# Side-chain replacements in an antibody Fv modeled against a nuclease associated modular domain-containing protein

The target was a nuclease associated modular domain-containing protein, possibly one domain of it: MRVKIVKSPDRKKKFRAILEDGRTVDFGASGYSDYTKHKNPSRMRSYVLRHGGRVPKRTIAERDPERIHKMMLDVTSSDKEDWKKSGIDGAGFWSRWYLWGHPTFEGAKKIISKKFGLSFV

The starting antibody Fv, numbered sequentially along each chain, was: VH: EVQLLESGGGLVQPGGSLRLSCAASGISFRSKYYTYWVRQAPGKGLEWIGSIDGLDGSTTYYADSAKGRFTISRDNSKNTLYLQMNSLRAEDTAVYYCARPLSSRNIGLSLWGQGTLVTVSS VL: DIQMTQSPSSLSASVGDRVTITCQASESISIYGLAWYQQKPGKAPKLLIYRASTLQSGVPSRFSGSGSGTDFTLTISSLQPEDFATYYCQQRNVFYPAPLTFGGGTKVEIK

In silico complex, binder last:
């Protein structure tokens, strides 16, 4: 399925994901930071935990930024949100992966494409 | 019950102006969905004229035949869209419809008004 | 802009006939942006089919749509008296609300 990310027409949201089948998802609260802005893996891990990510306890003590980033990429389940392909019509999915999956938007797109088979246009 | 109702059609001279209304009931124009103006000249096919966003009405699109002459706007307090038509020409004679999708997985125009006739004639 | 060429422009058929109407896009388009409408005299258009082949709620199962790429068809498997109407295909870019492009229409007359 193809997807396009645009600026959200809702001023309270950062972005809109437009799915090829007509669904749209506004996501990312305006005025809040995200991983693409602060680029801090420890803050990204805090986001993942706060949003219900099922994180192994040993990974909470990790201090190496590169290892934190890589470990969190494997956290695909949440008690609060649907972060799997079944969740692509939800704001939680797009915030988790587009805003909190990688320190750059292009890197986030590559992660989403590889994990879920979506094609960005 | 969900309805769109166009009004404001009538007879106007070439070069004149007219404002059409599209009132919604049972549904809000404030939504994720765009609303569309589509016209049909007597005995002719359907022609898209323009579109307006559902949130704050700040994003609009126009067909080349309408650019510079027509303006789409929205009044959320009245749940009503407007089509302001200026510099009208004989070829603008048509029934004017407003239409929109009703669901997220269907970008087809599920909901149409009954149309309002605009006649541009000397 | 994408052009939609619809054929035939008119046809006559008997009740019970299979009717096929075609639309050809000037370039390959997404099935998600392709819809079919029915319009009876003096009435607004009615959505029949969206996503090229999905029936709109309340539309009889004798209507079907097919196709991909540039070539799309609307089929009425057994024409009924109430199917006397003009039919339009329509495409839209799935990522933008504009432009919408309609075919020229097919008038179906019942003998």
């Amino acid at each position: 399925m193809r997807v396009k990310i645009v600026k959200s027409p809702d001023r309270k949201k950062k972005f809109r994901a437009i799915l090829e089948d007509g669904r749209t998802v506004d996501f990312g609260a305006s005025g809040y930071s995200d991983y693409t802005k602060h680029k801090n893996p420890s803050r990204m891990r805090s986001y993942v935990l706060r949003h219900g990510g099922r994180v192994p306890k040993r990974t909470i003590a990790e201090r190496d930024p590169e290892r934190i980033h890589k470990m969190m990429l494997d956290v695909t389940s949440s008690d609060k949100e649907d972060w799997k392909k079944s969740g692509i019509d939800g704001a939680g999915f797009w915030s988790r992966w587009y805003l909190w999956g990688h320190p750059t938007f292009e890197g986030a797109k590559k992660i989403i494409s590889k994990k879920f088979g979506l094609s960005f246009v | 019950e969900v309805q769109l109702l166009e009004s404001g059609g009538g007879l106007v001279q070439p070069g004149g102006s007219l404002r059409l209304s599209c009132a919604a009931s049972g549904i809000s124009f404030r939504s994720k969905y765009y609303t569309y103006w589509v016209r049909q000249a007597p005995g002719k096919g359907l022609e898209w004229i323009g579109s307006i966003d559902g949130l704050d009405g700040s994003t609009t699109y126009y067909a080349d035949s309408a650019k510079g002459r027509f303006t789409i706007s929205r009044d959320n307090s009245k749940n009503t869209l407007y089509l302001q038509m200026n510099s009208l020409r004989a070829e603008d004679t048509a029934v004017y419809y407003c239409a929109r999708p009703l669901s997220s997985r269907n970008i087809g125009l599920s909901l149409w008004g009954q149309g309002t006739l605009v006649t541009v004639s000397s | 802009d994408i052009q939609m060429t619809q054929s035939p422009s008119s046809l006559s058929a008997s009740v019970g006939d299979r009717v096929t109407i075609t639309c050809q896009a000037s370039e390959s388009i997404s099935i998600y942006g392709l819809a079919w409408y029915q319009q009876k005299p003096g009435k607004a258009p009615k959505l029949l089919i969206y996503r090229a082949s999905t029936l709109q709620s309340g539309v009889p199962s004798r209507f079907s749509g097919s196709g991909s790429g540039t070539d799309f068809t609307l089929t009425i498997s057994s024409l009924q008296p109430e199917d006397f109407a003009t039919y339009y295909c329509q495409q839209r870019n799935v990522f933008y609300p504009a432009p919408l492009t309609f075919g020229g229409g097919t008038k179906v007359e019942i003998k």

All structures and binding outcomes below were predicted from models of the complex, not measured.

## 1. Heavy-chain I107Y and light-chain F95V

Scoring heavy-chain I107Y together with light-chain F95V suggested much poorer binding to the target. In the parent sequence, here the starting design, light-chain F95 in CDR-L3 lay against target R2, V3, K4, I18, E20 and V121. Heavy-chain I107 in CDR-H3 only grazed target G22.

The mutant could not be placed reliably on the target. Valine probably could not cover the broad patch occupied by the phenyl ring, but the bulky tyrosine may also have interfered, and the two effects could not be separated. Both replacements were discarded.

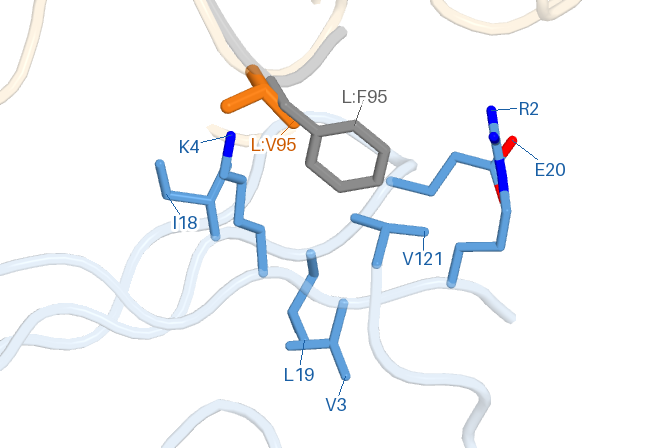
Light-chain F95V, laid onto the parent's pose near target R2, K4, I18, E20 and V121, with the old side chain gray, the new one orange and target residues blue. The close-ups each come from a single predicted structure, whose polar contacts are dashed; the text follows the consensus of the predictions, so the two can differ.

## 2. Heavy-chain F29L and I107L

The mutant carrying heavy-chain F29L and I107L, set against the parent sequence, was predicted to be a stronger binder. Position 29 in CDR-H1 made no lasting target contact with either side chain. At position 107, leucine rested against target G22, which isoleucine had only brushed.

Glycine leaves the backbone exposed, and leucine, branching farther from its own main chain, may have reached that surface more easily. An indirect contribution from F29L remained possible. Both replacements entered the parent sequence.

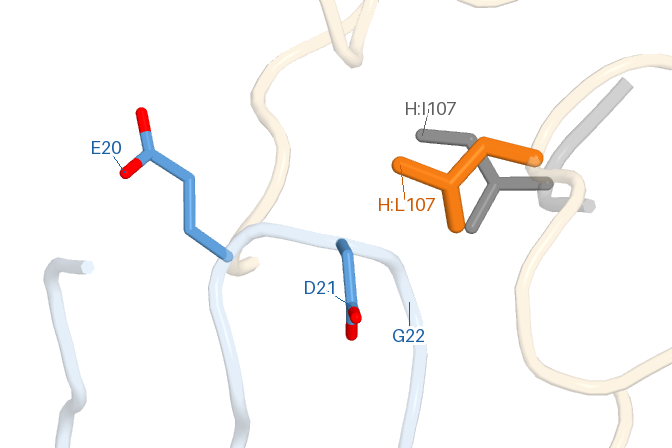
Heavy-chain I107L beside target E20, D21 and G22.

## 3. Heavy-chain L55I

Here heavy-chain L55I was examined, and predicted binding was essentially unaffected. Leucine at this CDR-H2 position lay against P9 and D10 in a target loop, and isoleucine did the same. The contact apparently accepted either branching pattern in a nonpolar side chain of this size. The parent sequence kept leucine.

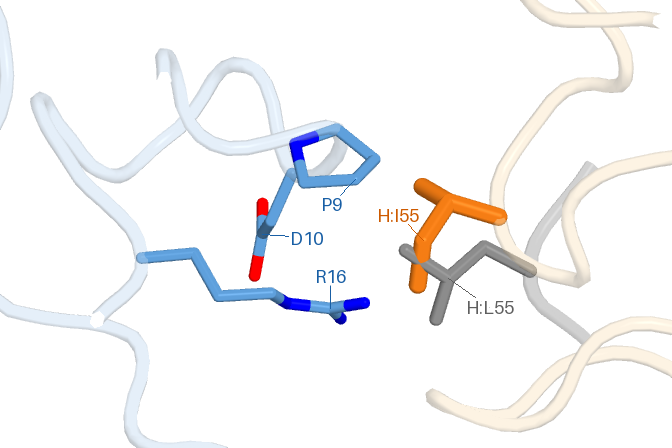
Heavy-chain L55I near target P9, D10 and R16.

## 4. Light-chain R51Y

Modeling light-chain R51Y suggested poorer binding. The CDR-L2 arginine had made only glancing contact with target D21, whereas tyrosine pressed against that residue and hydrogen-bonded to its backbone. Elsewhere, heavy-chain L55 lost its contact with target D10.

Accommodating the ring may have shifted the antibody slightly, so that a local gain came at a cost across the interface. The replacement was not kept.

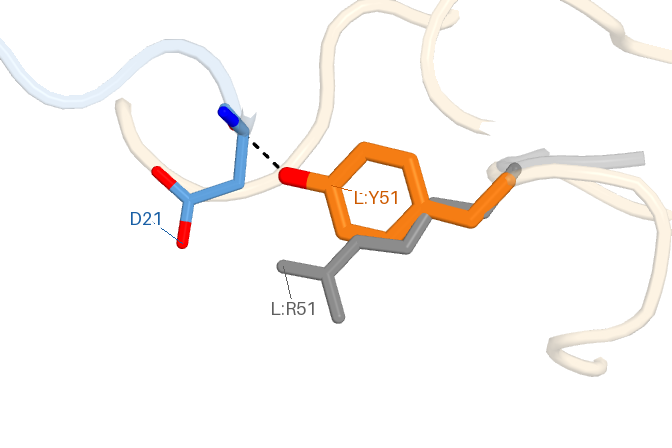
Light-chain R51Y beside target D21.

## 5. Light-chain Y32R

The light-chain Y32R mutant was predicted to bind far more weakly than the parent sequence. This CDR-L1 tyrosine had stacked against E20 and D21 in a target loop. With arginine, no dependable binding arrangement emerged.

A positive charge might seem suited to two acidic neighbors, but the result suggested that the flat, rigid ring supplied a fit that a flexible side chain could not. Tyrosine was retained.

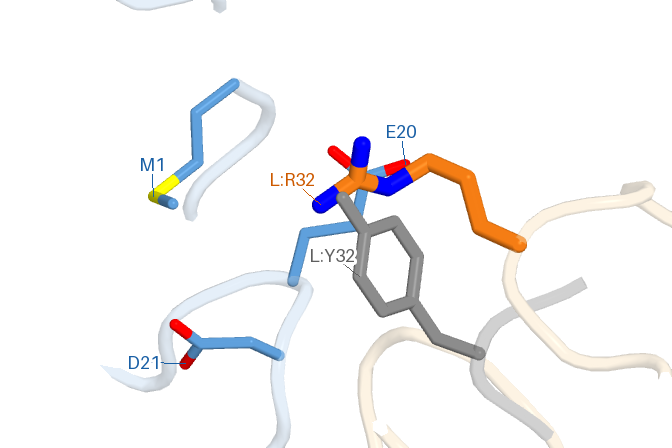
Light-chain Y32R near target M1, E20 and D21.

## 6. Light-chain R51S

Light-chain R51S was examined next, and it enhanced predicted binding. The marginal contact between arginine and target D21 disappeared, and serine formed no persistent contact in its place.

No new interaction explained the gain. Together with the tyrosine result, it suggested that bulk at this position was a burden, and that a small residue let the neighboring loops settle better. R51S joined the parent sequence.

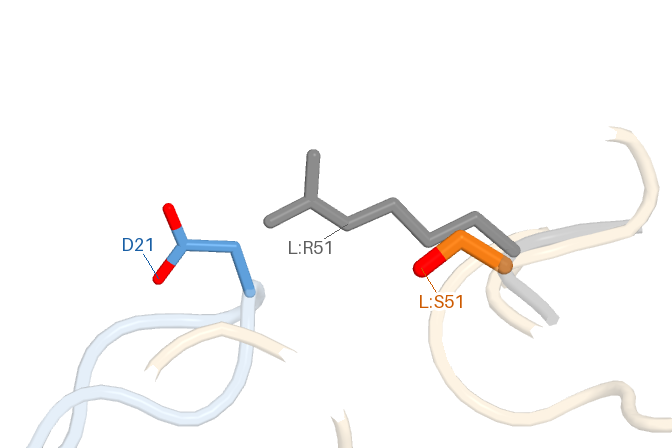
Light-chain R51S near target D21.

## 7. Light-chain V94N

Scoring light-chain V94N suggested practically unchanged binding. Valine in CDR-L3 had leaned on target E20, while asparagine hydrogen-bonded to the backbone of the same residue. Heavy-chain S104 also regained a main-chain hydrogen bond with target R23 that had been present in the starting design.

The polar contacts seemed only to compensate for the lost packing, perhaps because such groups must give up water to pair. Valine stayed in the parent sequence.

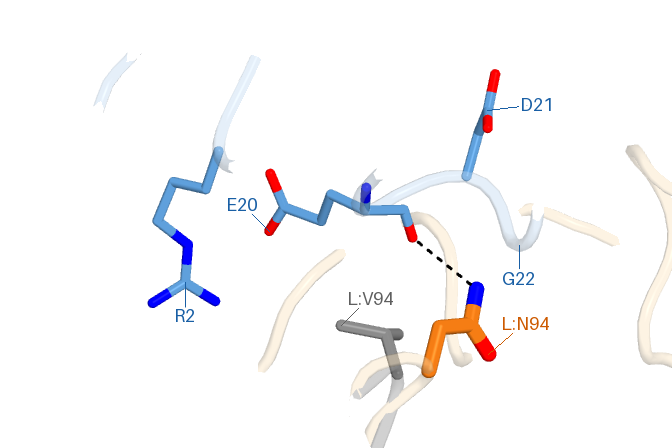
Light-chain V94N near target R2, E20, D21 and G22.

## 8. Heavy-chain K32R and R105P

Compared with the parent sequence, the mutant combining heavy-chain K32R and R105P was a far weaker binder in the model. Heavy-chain K32 in CDR-H1 had both lain against target T24, a strand residue, and hydrogen-bonded to its backbone. Arginine kept only the hydrogen bond. Heavy-chain R105 in CDR-H3 had rested on target R23 despite their like charges, whereas proline touched target D21 instead. Light-chain S30 also lost its hydrogen bond to target E20.

Proline removed a possible repulsion, but it also removed a long packing surface and may have distorted the loop. Neither replacement could be blamed alone, and neither was kept.

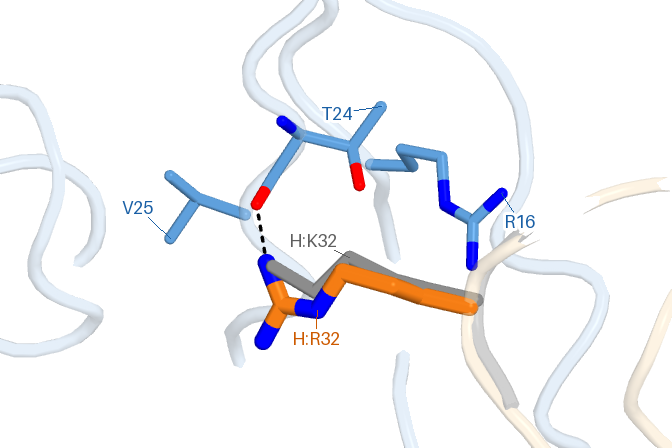
Heavy-chain K32R near target R16, T24 and V25.

## 9. Light-chain S30D and Y32N

Here light-chain S30D and Y32N were examined together, and predicted binding was greatly diminished. Serine in CDR-L1 had hydrogen-bonded to target E20. Aspartate formed a salt bridge with target R2 but also brought a negative charge close to E20. At position 32, asparagine hydrogen-bonded to the target E20 backbone, replacing the ring's contact with E20 and D21.

Repulsion, loss of the ring or both probably outweighed the new polar interactions. The parent sequence was left unchanged.

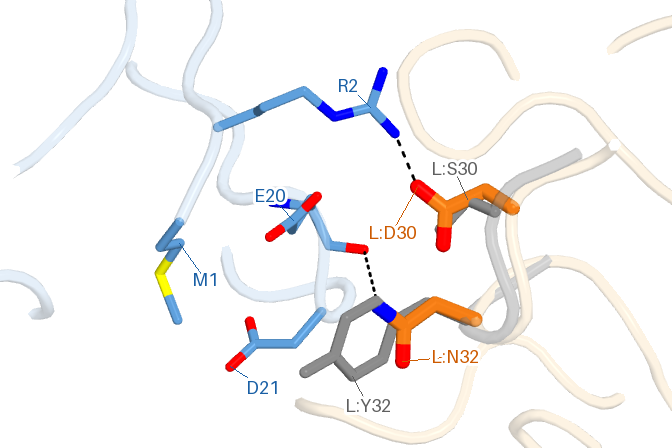
Light-chain Y32N and S30D near target M1, R2, E20 and D21.

## 10. Light-chain Y32K

Modeling light-chain Y32K suggested much poorer binding. The tyrosine's contacts with target E20 and D21 gave way to a complex with no well-defined arrangement.

Lysine thus behaved like arginine. These two single replacements supported the inference that shape mattered more here than complementary charge, and the asparagine-containing mutant was consistent with it. Tyrosine again remained.

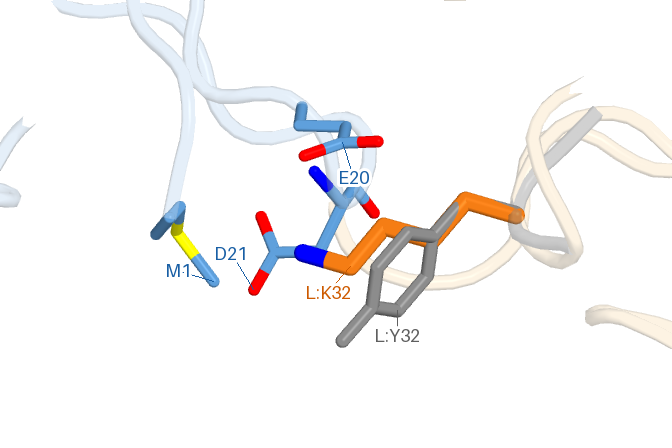
Light-chain Y32K, laid onto the parent's pose near target M1, E20 and D21.

## 11. Heavy-chain G57P

The heavy-chain G57P mutant, set against the parent sequence, was computed to be a stronger binder. Neither glycine nor proline at this CDR-H2 position made steady contact with the target. However, nearby heavy-chain D53 and D56 both came to rest against target P9.

Glycine permits many backbone conformations and proline few, so the replacement may have held the loop in a shape that fitted around target P9. G57P was carried forward.

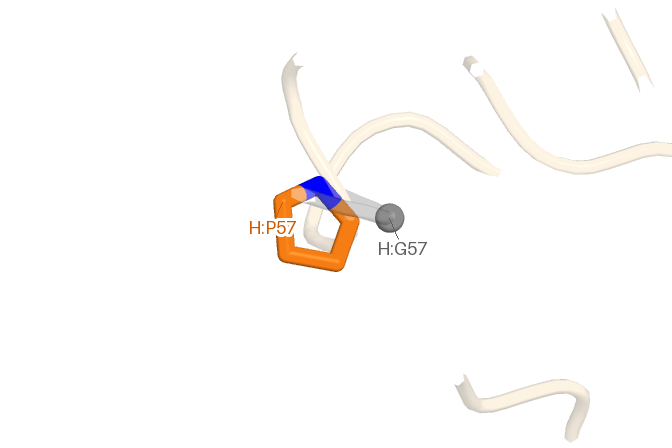
Heavy-chain G57P, with no target residue close enough to be drawn.

## 12. Heavy-chain L55I and light-chain Y96D

Heavy-chain L55I was examined again, now with light-chain Y96D, and predicted binding was about the same. Isoleucine once more preserved the contacts with target P9 and D10. Light-chain Y96 in CDR-L3 had engaged target K4 in the starting design but no longer did so consistently. Aspartate formed a salt bridge with that lysine, while heavy-chain K32 lost its packing against target T24.

Since L55I had been neutral in an earlier parent, the salt bridge probably added little overall, or was offset by the lost contact. Neither replacement was adopted.

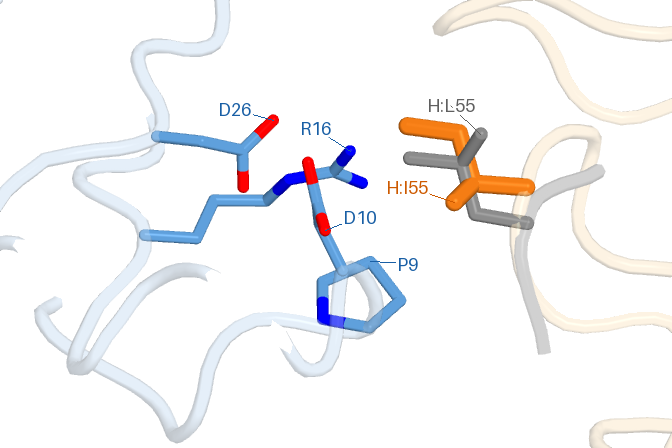
Heavy-chain L55I near target P9, D10, R16 and D26.

## 13. Heavy-chain N106Y and light-chain S30T

Scoring heavy-chain N106Y with light-chain S30T suggested far poorer binding. At position 106 in CDR-H3, both asparagine and tyrosine merely skimmed target D21. Light-chain S30 had hydrogen-bonded to target E20, but threonine made only faint contact with target R2 and E20.

Threonine's extra methyl group may have misaligned its hydroxyl, although the added bulk of tyrosine could equally have disturbed the fit. Both replacements were dropped.

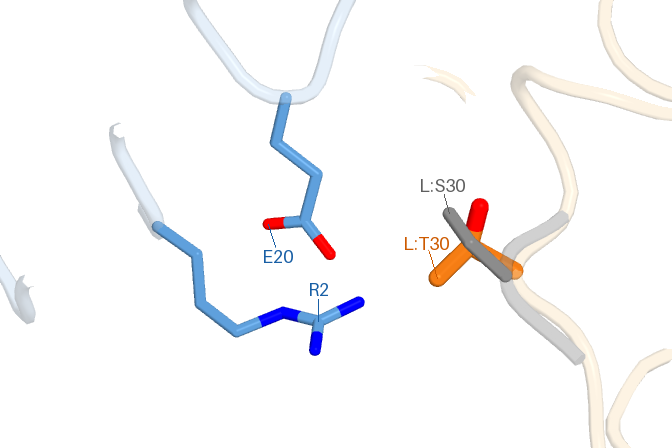
Light-chain S30T near target R2 and E20.

## 14. Heavy-chain K32H

Relative to the parent sequence, the heavy-chain K32H mutant was predicted to be a weaker binder. Histidine gave up the lysine's packing and backbone hydrogen bond at target T24, and hydrogen-bonded to target R16 and D26 instead. Heavy-chain L55 also lost contact with target D10.

Lysine's long, slender chain and terminal amine apparently suited this strand better than a short ring, even one with new partners. Lysine was retained.

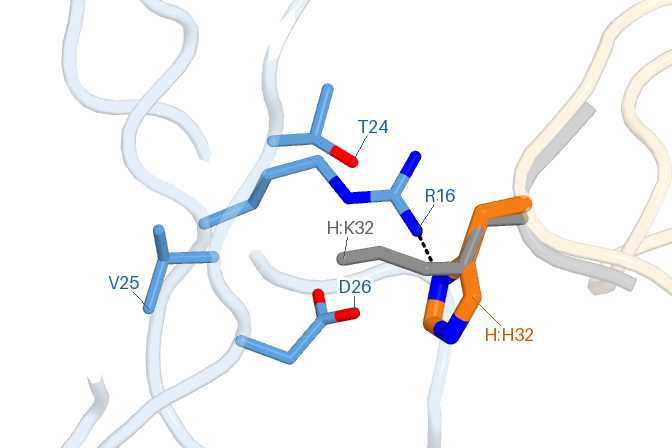
Heavy-chain K32H near target R16, T24, V25 and D26.

## The final design and what the predictions favored

The best design carried heavy-chain F29L, G57P and I107L and light-chain R51S. Its interface was modeled with confidence, and it was predicted to bind far better than the starting design.

Its sequence was: VH: EVQLLESGGGLVQPGGSLRLSCAASGISLRSKYYTYWVRQAPGKGLEWIGSIDGLDPSTTYYADSAKGRFTISRDNSKNTLYLQMNSLRAEDTAVYYCARPLSSRNLGLSLWGQGTLVTVSS VL: DIQMTQSPSSLSASVGDRVTITCQASESISIYGLAWYQQKPGKAPKLLIYSASTLQSGVPSRFSGSGSGTDFTLTISSLQPEDFATYYCQQRNVFYPAPLTFGGGTKVEIK

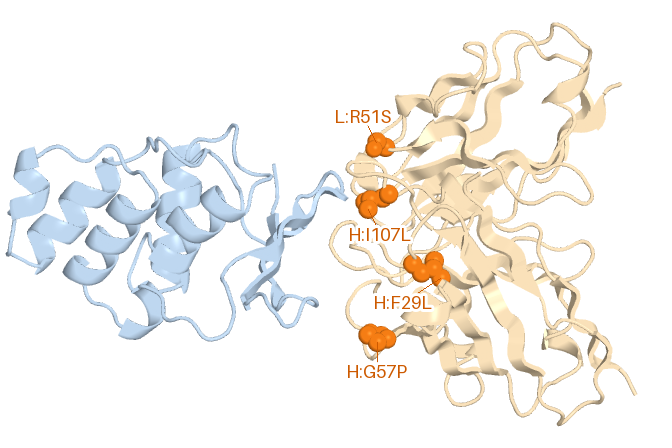
The final complex, with the target pale blue, the binder pale orange and side chains that differ from the start shown as orange spheres.

The predictions favored close packing around the target segment from E20 to T24. The clearest requirement was light-chain Y32, whose ring covered target E20 and D21. Light-chain F95 spread a large nonpolar surface over the neighboring patch that included target V3, I18 and V121. The small hydroxyl side chain of light-chain S30 bonded to target E20, and heavy-chain R105 lay on target R23 while forming a salt bridge with D21. These last three binder residues appeared worth preserving, although each was changed only alongside another.

The models also favored lysine at heavy-chain 32 against target T24, and leucine at heavy-chain 107 over target G22, the latter tested only with F29L. At target P9 and D10, either leucine or isoleucine served at heavy-chain 55, and proline at heavy-chain 57 appeared to improve the loop's fit. Light-chain 51 was best kept small, while light-chain 94 accepted valine or asparagine.

The predictions argued against exchanging the light-chain Y32 ring for a positive charge, placing bulk at light-chain 51, or giving up established packing for new hydrogen bonds and salt bridges.